Interviewer: What chemical problem does this site pose?

Designer: The target, a DUF721 domain-containing protein from Porphyromonas, presents a largely helical surface where leucines, valines and tyrosines lie among charged side chains. A binder has to cover the greasy patches while accommodating those charges. Every structure and outcome here is a computed prediction, with no assay behind it.

Interviewer: The target sequence is MKRRYTSDKIDKVLQDATEEVSLLSAVKRYSDVYEAWLLSPLSQGLTESVEISFEGDDTILIICKSSVVWHRLNLSKESLRELFDETMREHGIKKIELKRV

The starting design, a 67-residue minibinder with two helices, is HEKKLAKKIKKIREKNKKRIMSKVPKKMKEMGKLPKAEIRKEKEKLEKEVEKEVEKRKKKIKKLIAQ

Backbone model:
């Protein structure tokens, strides 16, 4: 084998305009999750104290800047699941994790 | 040749993705400061902006392949 990539791998990279579509989907996922959070009652007074991120392809990370916020949201886990239920189904997200800074 | 072209395209895609995704958390934070009635509009504005940048990069890559 004189090449580092097979001919099929090189063709895939050259033709993979779908990777640009994948970027649009990633931004859509981010904005959909944030919109659901920001429009919910749970976010009231917490927009500066919570950052939303993702782990892998299937997990929403809710990053709490204080233990008080973490405890408040931990007590509301079922409300969080209800809040993101439709968005999670749409984007193939399986889990919500709460993290403390 | 073919290997160089594939590597260059991959670099362009990765650089574009990194640039756009690095802006997203800041844009979301700014969106959170808006009245609730304006959040959906700002979300749509961000999505359109990203779509335009993706199309711009798509055209750049098509030109590179055509060379």
């Amino acid at each position: 084998m004189k090449r580092r990539y097979t001919s099929d791998k090189i063709d895939k990279v050259l033709q993979d305009a779908t990777e640009e579509v994948s970027l649009l989907s990633a931004v859509k996922r981010y904005s959909d999750v944030y919109e659901a959070w920001l429009l919910s009652p749970l976010s009231q007074g917490l927009t500066e104290s919570v950052e939303i991120s993702f782990e892998g392809d299937d997990t929403i990370l809710i990053i709490c800047k204080s233990s008080v916020v973490w405890h408040r949201l931990n007590l509301s886990k079922e409300s969080l699941r209800e809040l993101f239920d439709e968005t999670m189904r749409e984007h193939g997200i399986k889990k919500i994790e709460l993290k403390r800074v | 040749h073919e290997k160089k072209l594939a590597k260059k395209i991959k670099k362009i895609r990765e650089k574009n993705k990194k640039r756009i995704m690095s802006k997203v958390p800041k844009k979301m934070k700014e969106m959170g400061k808006l009245p609730k009635a304006e959040i959906r509009k700002e979300k749509e504005k961000l999505e359109k902006e990203v779509e335009k940048e993706v199309e711009k990069r798509k055209k750049k890559i098509k030109k590179l392949i055509a060379q």

What does the swap K43L do to the binder?

Designer: The modelled interface deteriorates sharply. K43, in the second helix, lies against target S31 and forms salt bridges with D32 and E35. Leucine still touches S31 and E35 but forms neither bridge. Losing them probably outweighs any relief from removing a positive charge near target K28. The starting design remains the parent sequence, the best so far, on which each variant is built.

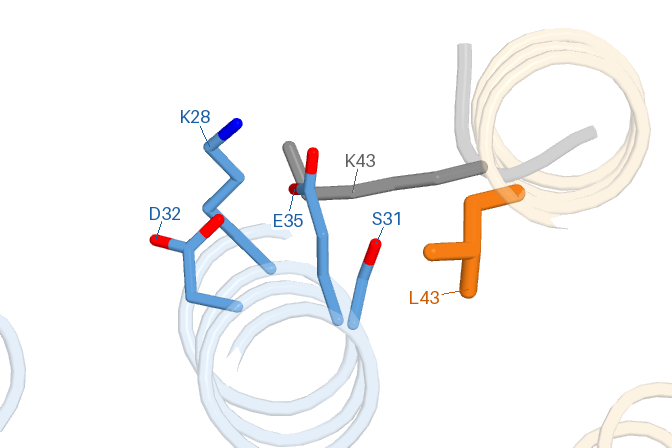
K43L beside target K28, S31, D32 and E35, with the old side chain gray, the new one orange and target residues blue. Each close-up shows one of several predicted models, with close polar atoms joined by dashes; the text follows the consensus of the predictions, so the two can differ.

Interviewer: What about K29L/E51D?

Designer: The calculation has no real preference, so the parent sequence stays. In the first helix, leucine 29 rests on target E48, which the lysine only grazes. In the second, either acid at 51 merely brushes target L24. Binder L46 also meets target V27, but the added packing brings no net benefit.

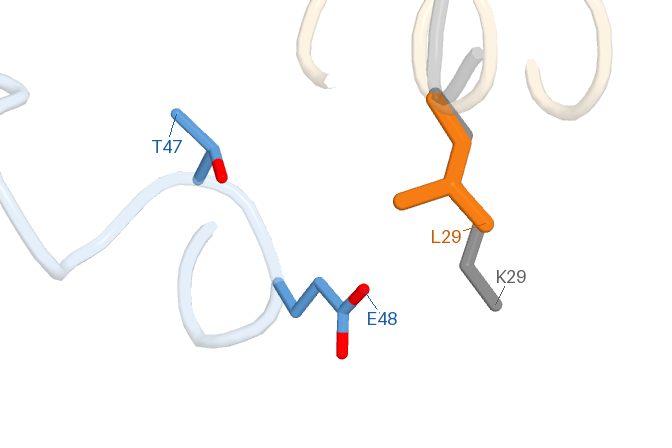
K29L with target T47 and E48.

Interviewer: And R13I?

Designer: It is predicted to be harmless, with no gain to justify keeping it. R13, in the first helix, hydrogen-bonds to the backbone of target V13. Isoleucine cannot, and instead packs against target D16, A17 and E20, while binder K29 gains a salt bridge to target E48. These changes may offset one another.

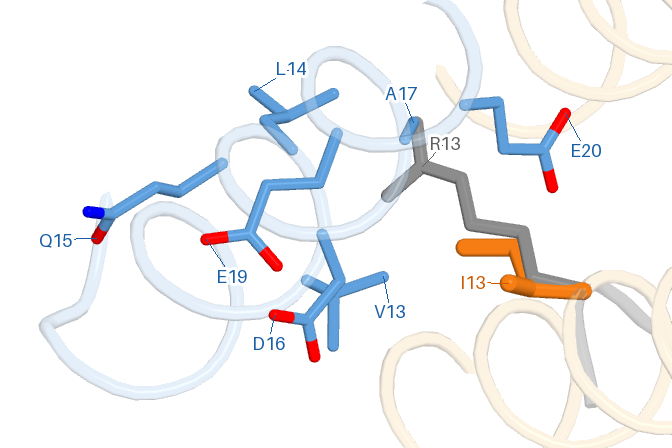
R13I along the target stretch from V13 to E20.

Interviewer: How does V54I fare?

Designer: It is level with the parent sequence by the score and is set aside. V54, in the second helix, sits on target E20 and L24. Isoleucine's extra carbon reaches L23 too, so there seems to be room for it but little reward.

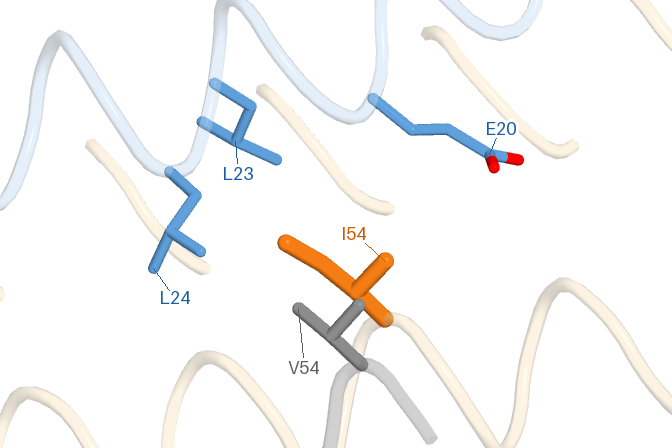
V54I with target E20, L23 and L24.

Interviewer: What happens with R13V?

Designer: The modelled interface is about as good as before, and arginine stays. Valine gives up the hydrogen bond to the target backbone and touches target A17. With two nonpolar replacements tolerated, that bond looks dispensable.

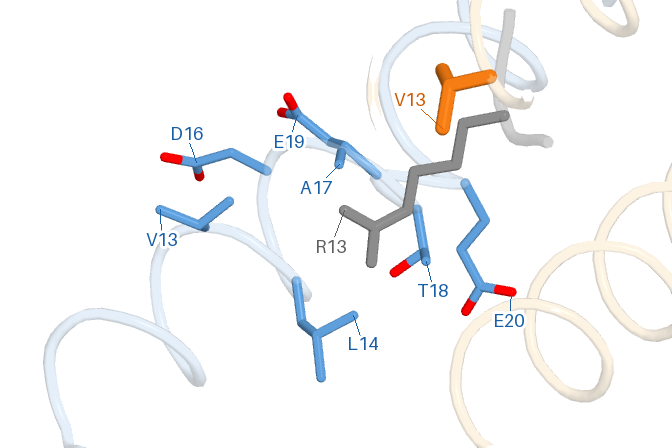
R13V among target residues including V13, D16, A17 and E20.

Interviewer: And K17R?

Designer: This variant is favored by the calculation and becomes the parent sequence. The lysine, in the first helix, scarcely reaches target L23, whereas arginine lies against it. Binder M21 also gains contact with target A26, and binder K29 pairs with target E51. Since the positive charge is retained, the benefit may come from the closer fit.

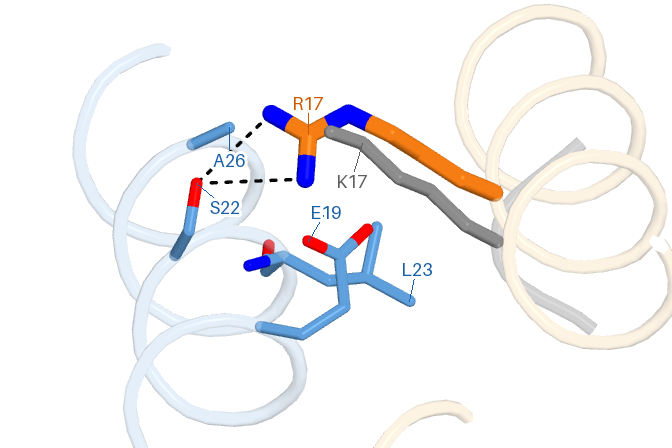
K17R with target E19, S22, L23 and A26.

Interviewer: What comes of K4A/E44R?

Designer: The pair is predicted to be helpful, and both swaps are carried forward. Neither position 4 in the first helix nor 44 in the second steadily touches the target, before or after, although binder R17 gains a salt bridge to target E19. Alanine suits helices, and the pair makes the binder more positive opposite a site with many acids. Either might matter, but the contacts leave the cause open and neither swap can be credited alone.

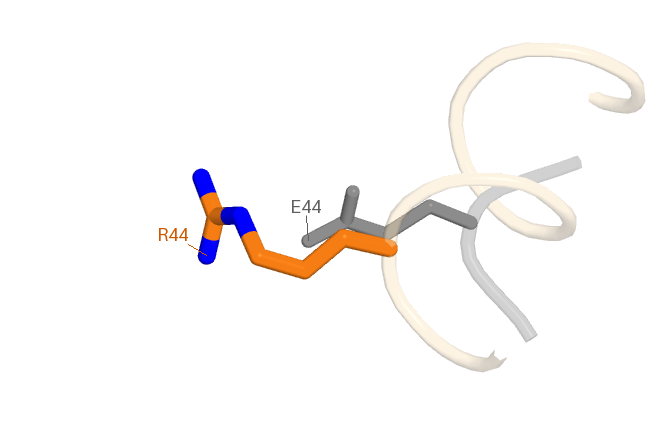
E44R, with no target residue close enough to be drawn.

Interviewer: How about N16M/I39V?

Designer: It is far inferior by the score and is dropped. Methionine 16, in the first helix, just brushes target L23, where asparagine has no steady contact. At 39, in the second, valine touches target L38 and L39 as isoleucine does. Elsewhere, despite some new contacts, binder M28 loses target Y30 and E35, and binder K29 no longer rests on target E48. The shorter valine may shift how the binder sits, but the methionine could also be responsible.

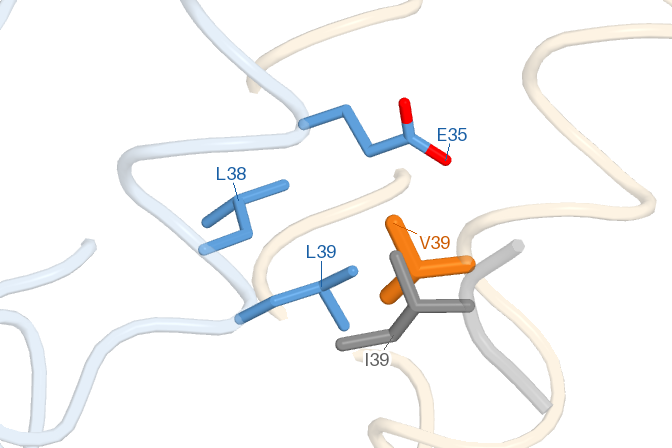
I39V with target E35, L38 and L39.

Interviewer: What does P25R do?

Designer: The modelled interface improves, making this the parent sequence. Both proline and arginine at this first-helix position lie against target Y30. Binder M21 now also reaches target V27 and Y30, though the bridge from binder R17 to target E19 disappears. Proline lacks the backbone NH that a regular helix uses, so replacing it may let this segment settle better. Arginine also offers a long surface to the tyrosine ring.

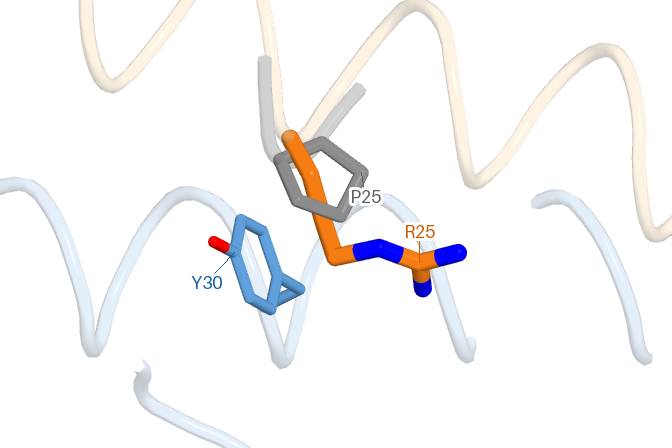
P25R next to target Y30.

Interviewer: And R40L?

Designer: The calculation is indifferent, so it is not adopted. R40, in the second helix, forms a salt bridge with target E35, which leucine hardly touches. Binder K43 also pairs with E35, perhaps making a second positive partner unnecessary.

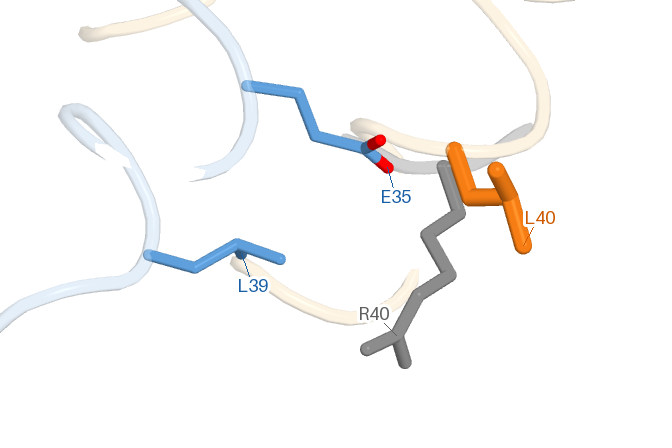
R40L with target E35 and L39.

Interviewer: What is the outcome for M28V/I65N?

Designer: It is strongly disfavored by the calculation, and the parent sequence stands. M28, in the first helix, spans target Y30, S31, Y34 and E35, while the shorter valine keeps only the tyrosines. I65, near the end of the second helix, covers target L14, whereas asparagine hydrogen-bonds to target K12 instead. Binder L5 and I9 also come off L14, and binder E2 leaves target I10. Reduced nonpolar packing is a plausible cause, but the two swaps cannot be separated.

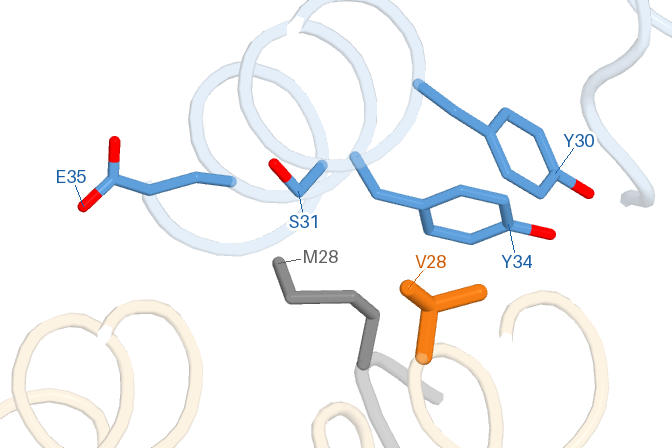
M28V with target Y30, S31, Y34 and E35.

Interviewer: What about K36I?

Designer: Predicted binding is essentially unchanged, and lysine stays. K36, in the second helix, both packs against target L39 and hydrogen-bonds to its backbone. Isoleucine preserves only the packing, which seems sufficient.

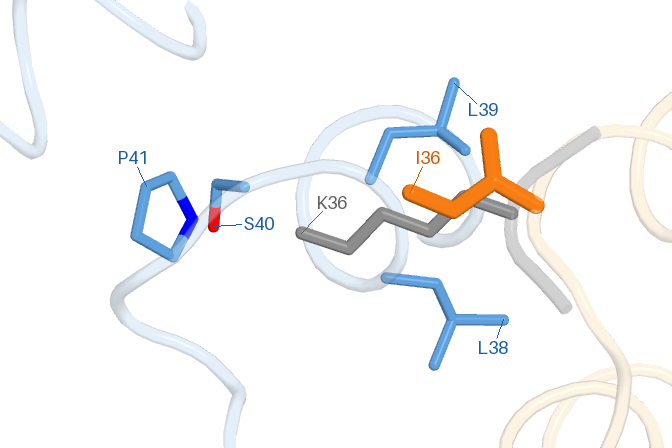
K36I with target L38, L39, S40 and P41.

Interviewer: And R17A/S22G?

Designer: Together they are predicted to be harmless, but no better, so neither is kept. Alanine 17 still touches target L23, and first-helix position 22 has no steady partner as serine or glycine. Binder I20 loses target L23, and binder L5 and I9 lose target L14. Arginine is thus not essential at 17 in this setting, despite its earlier advantage over lysine, and the contacts do not explain why.

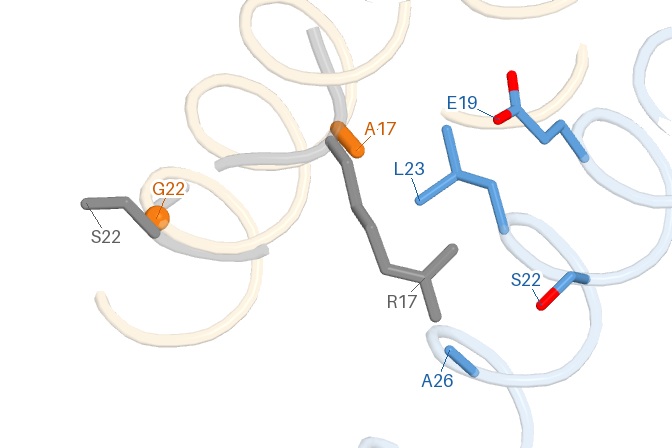
R17A/S22G with target E19, S22, L23 and A26.

Interviewer: How does R40K compare?

Designer: It ties with the parent sequence by the score and is left out. Lysine keeps the charge but only skims target E35, while binder R17 regains its bridge to target E19. As with leucine, the salt bridge from position 40 appears optional.

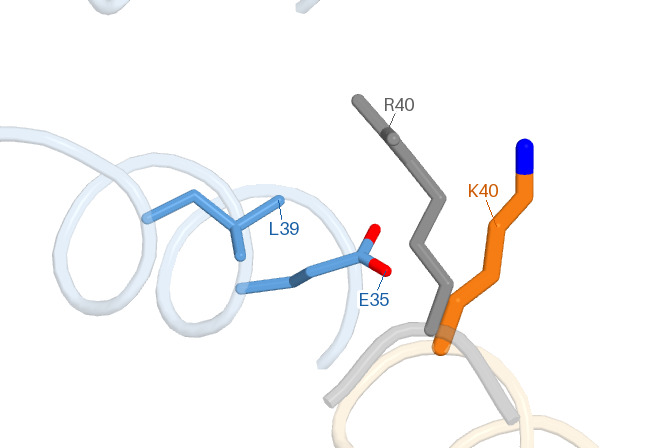
R40K with target E35 and L39.

Interviewer: What happens with I20F?

Designer: The calculation disfavors it by a wide margin, so isoleucine stays. Both side chains, in the first helix, contact target L23. Further along that helix, binder E2 and L5 lose target I10 and L14 respectively, and R13 loses its bond to target V13. The bulky ring may push the helix out of place, though other variants tolerate similar losses, so these contacts are an incomplete explanation.

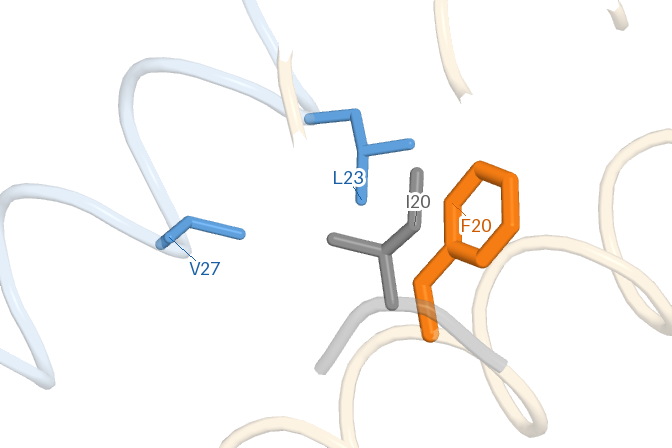
I20F with target L23 and V27.

Interviewer: And R13K?

Designer: The modelled interface neither improves nor deteriorates, and the swap is not retained. In this parent sequence, R13 hydrogen-bonds to the backbone of target V13 and D16 and leans on E19. Lysine only grazes V13 and D16, and binder E2, L5 and V54 each lose a contact. Position 13 again looks permissive.

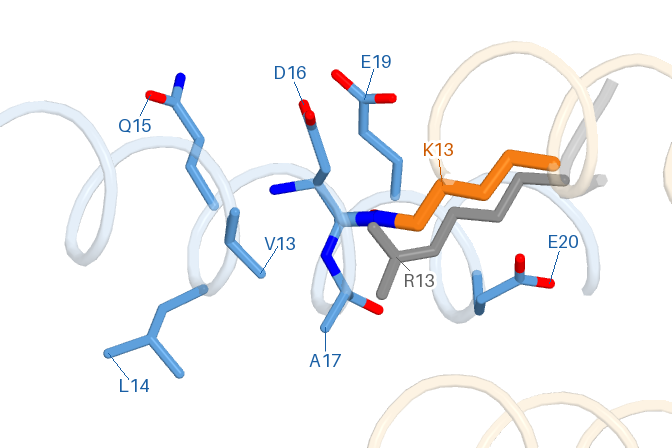
R13K along the target stretch from V13 to E20.

Interviewer: What about A6S?

Designer: It is predicted to make little difference, and alanine stays. A6, early in the first helix, touches target L14, while the more polar serine finds no steady partner. Binder L5 and I9 also lose L14, and E2 loses target I10, suggesting that this end of the helix contributes little.

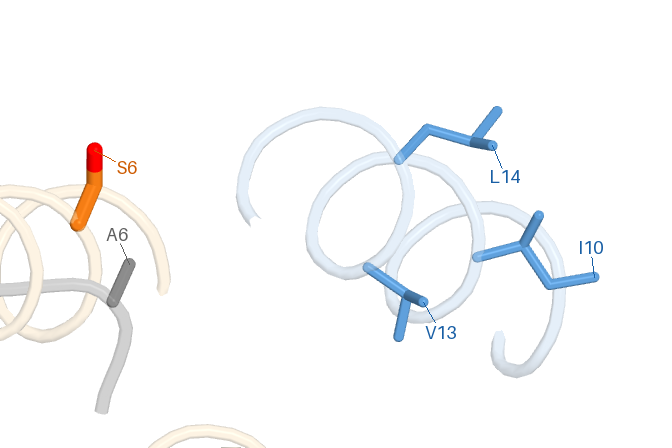
A6S with target I10, V13 and L14.

Interviewer: Which design is best overall?

Designer: The one carrying K4A/K17R/P25R/E44R. It is far superior to the starting design by the score, and its interface is predicted with confidence. Its sequence is HEKALAKKIKKIREKNRKRIMSKVRKKMKEMGKLPKAEIRKEKRKLEKEVEKEVEKRKKKIKKLIAQ

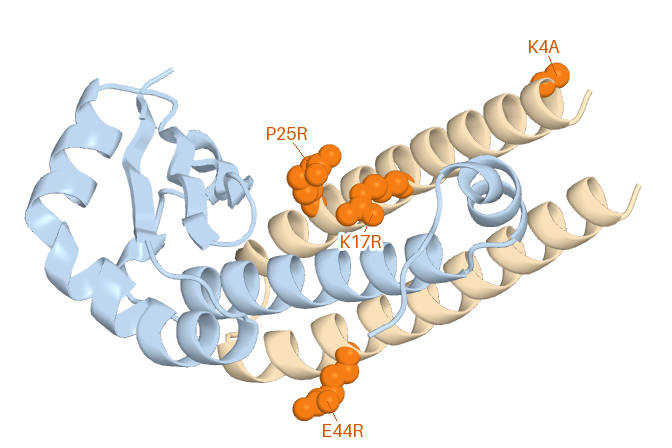
The whole final complex, with the target pale blue, the binder pale orange and side chains that differ from the start as orange spheres.

Interviewer: So what does this target want from a binder?

Designer: The predictions favor a positive side chain at binder 43, facing target D32 and E35, and nonpolar cover from binder I20, M21, V24 and M28 across target L23, V27, Y30 and Y34. At 20, they prefer isoleucine to an aromatic ring. Arginine is favored over proline at 25 and over lysine at 17, though alanine at 17 is tolerated alongside G22. A4 and R44 are favored as a pair.

Binder I39 covers target L38 and L39, and binder I65 covers target L14. Both are prudent to keep, along with M28, although the evidence against replacing them comes only from paired swaps. Positions 6, 13, 36, 40 and 54 accept the alternatives tried. The clearest things to avoid in these predictions are leucine at 43 and phenylalanine at 20, along with the combinations N16M/I39V and M28V/I65N.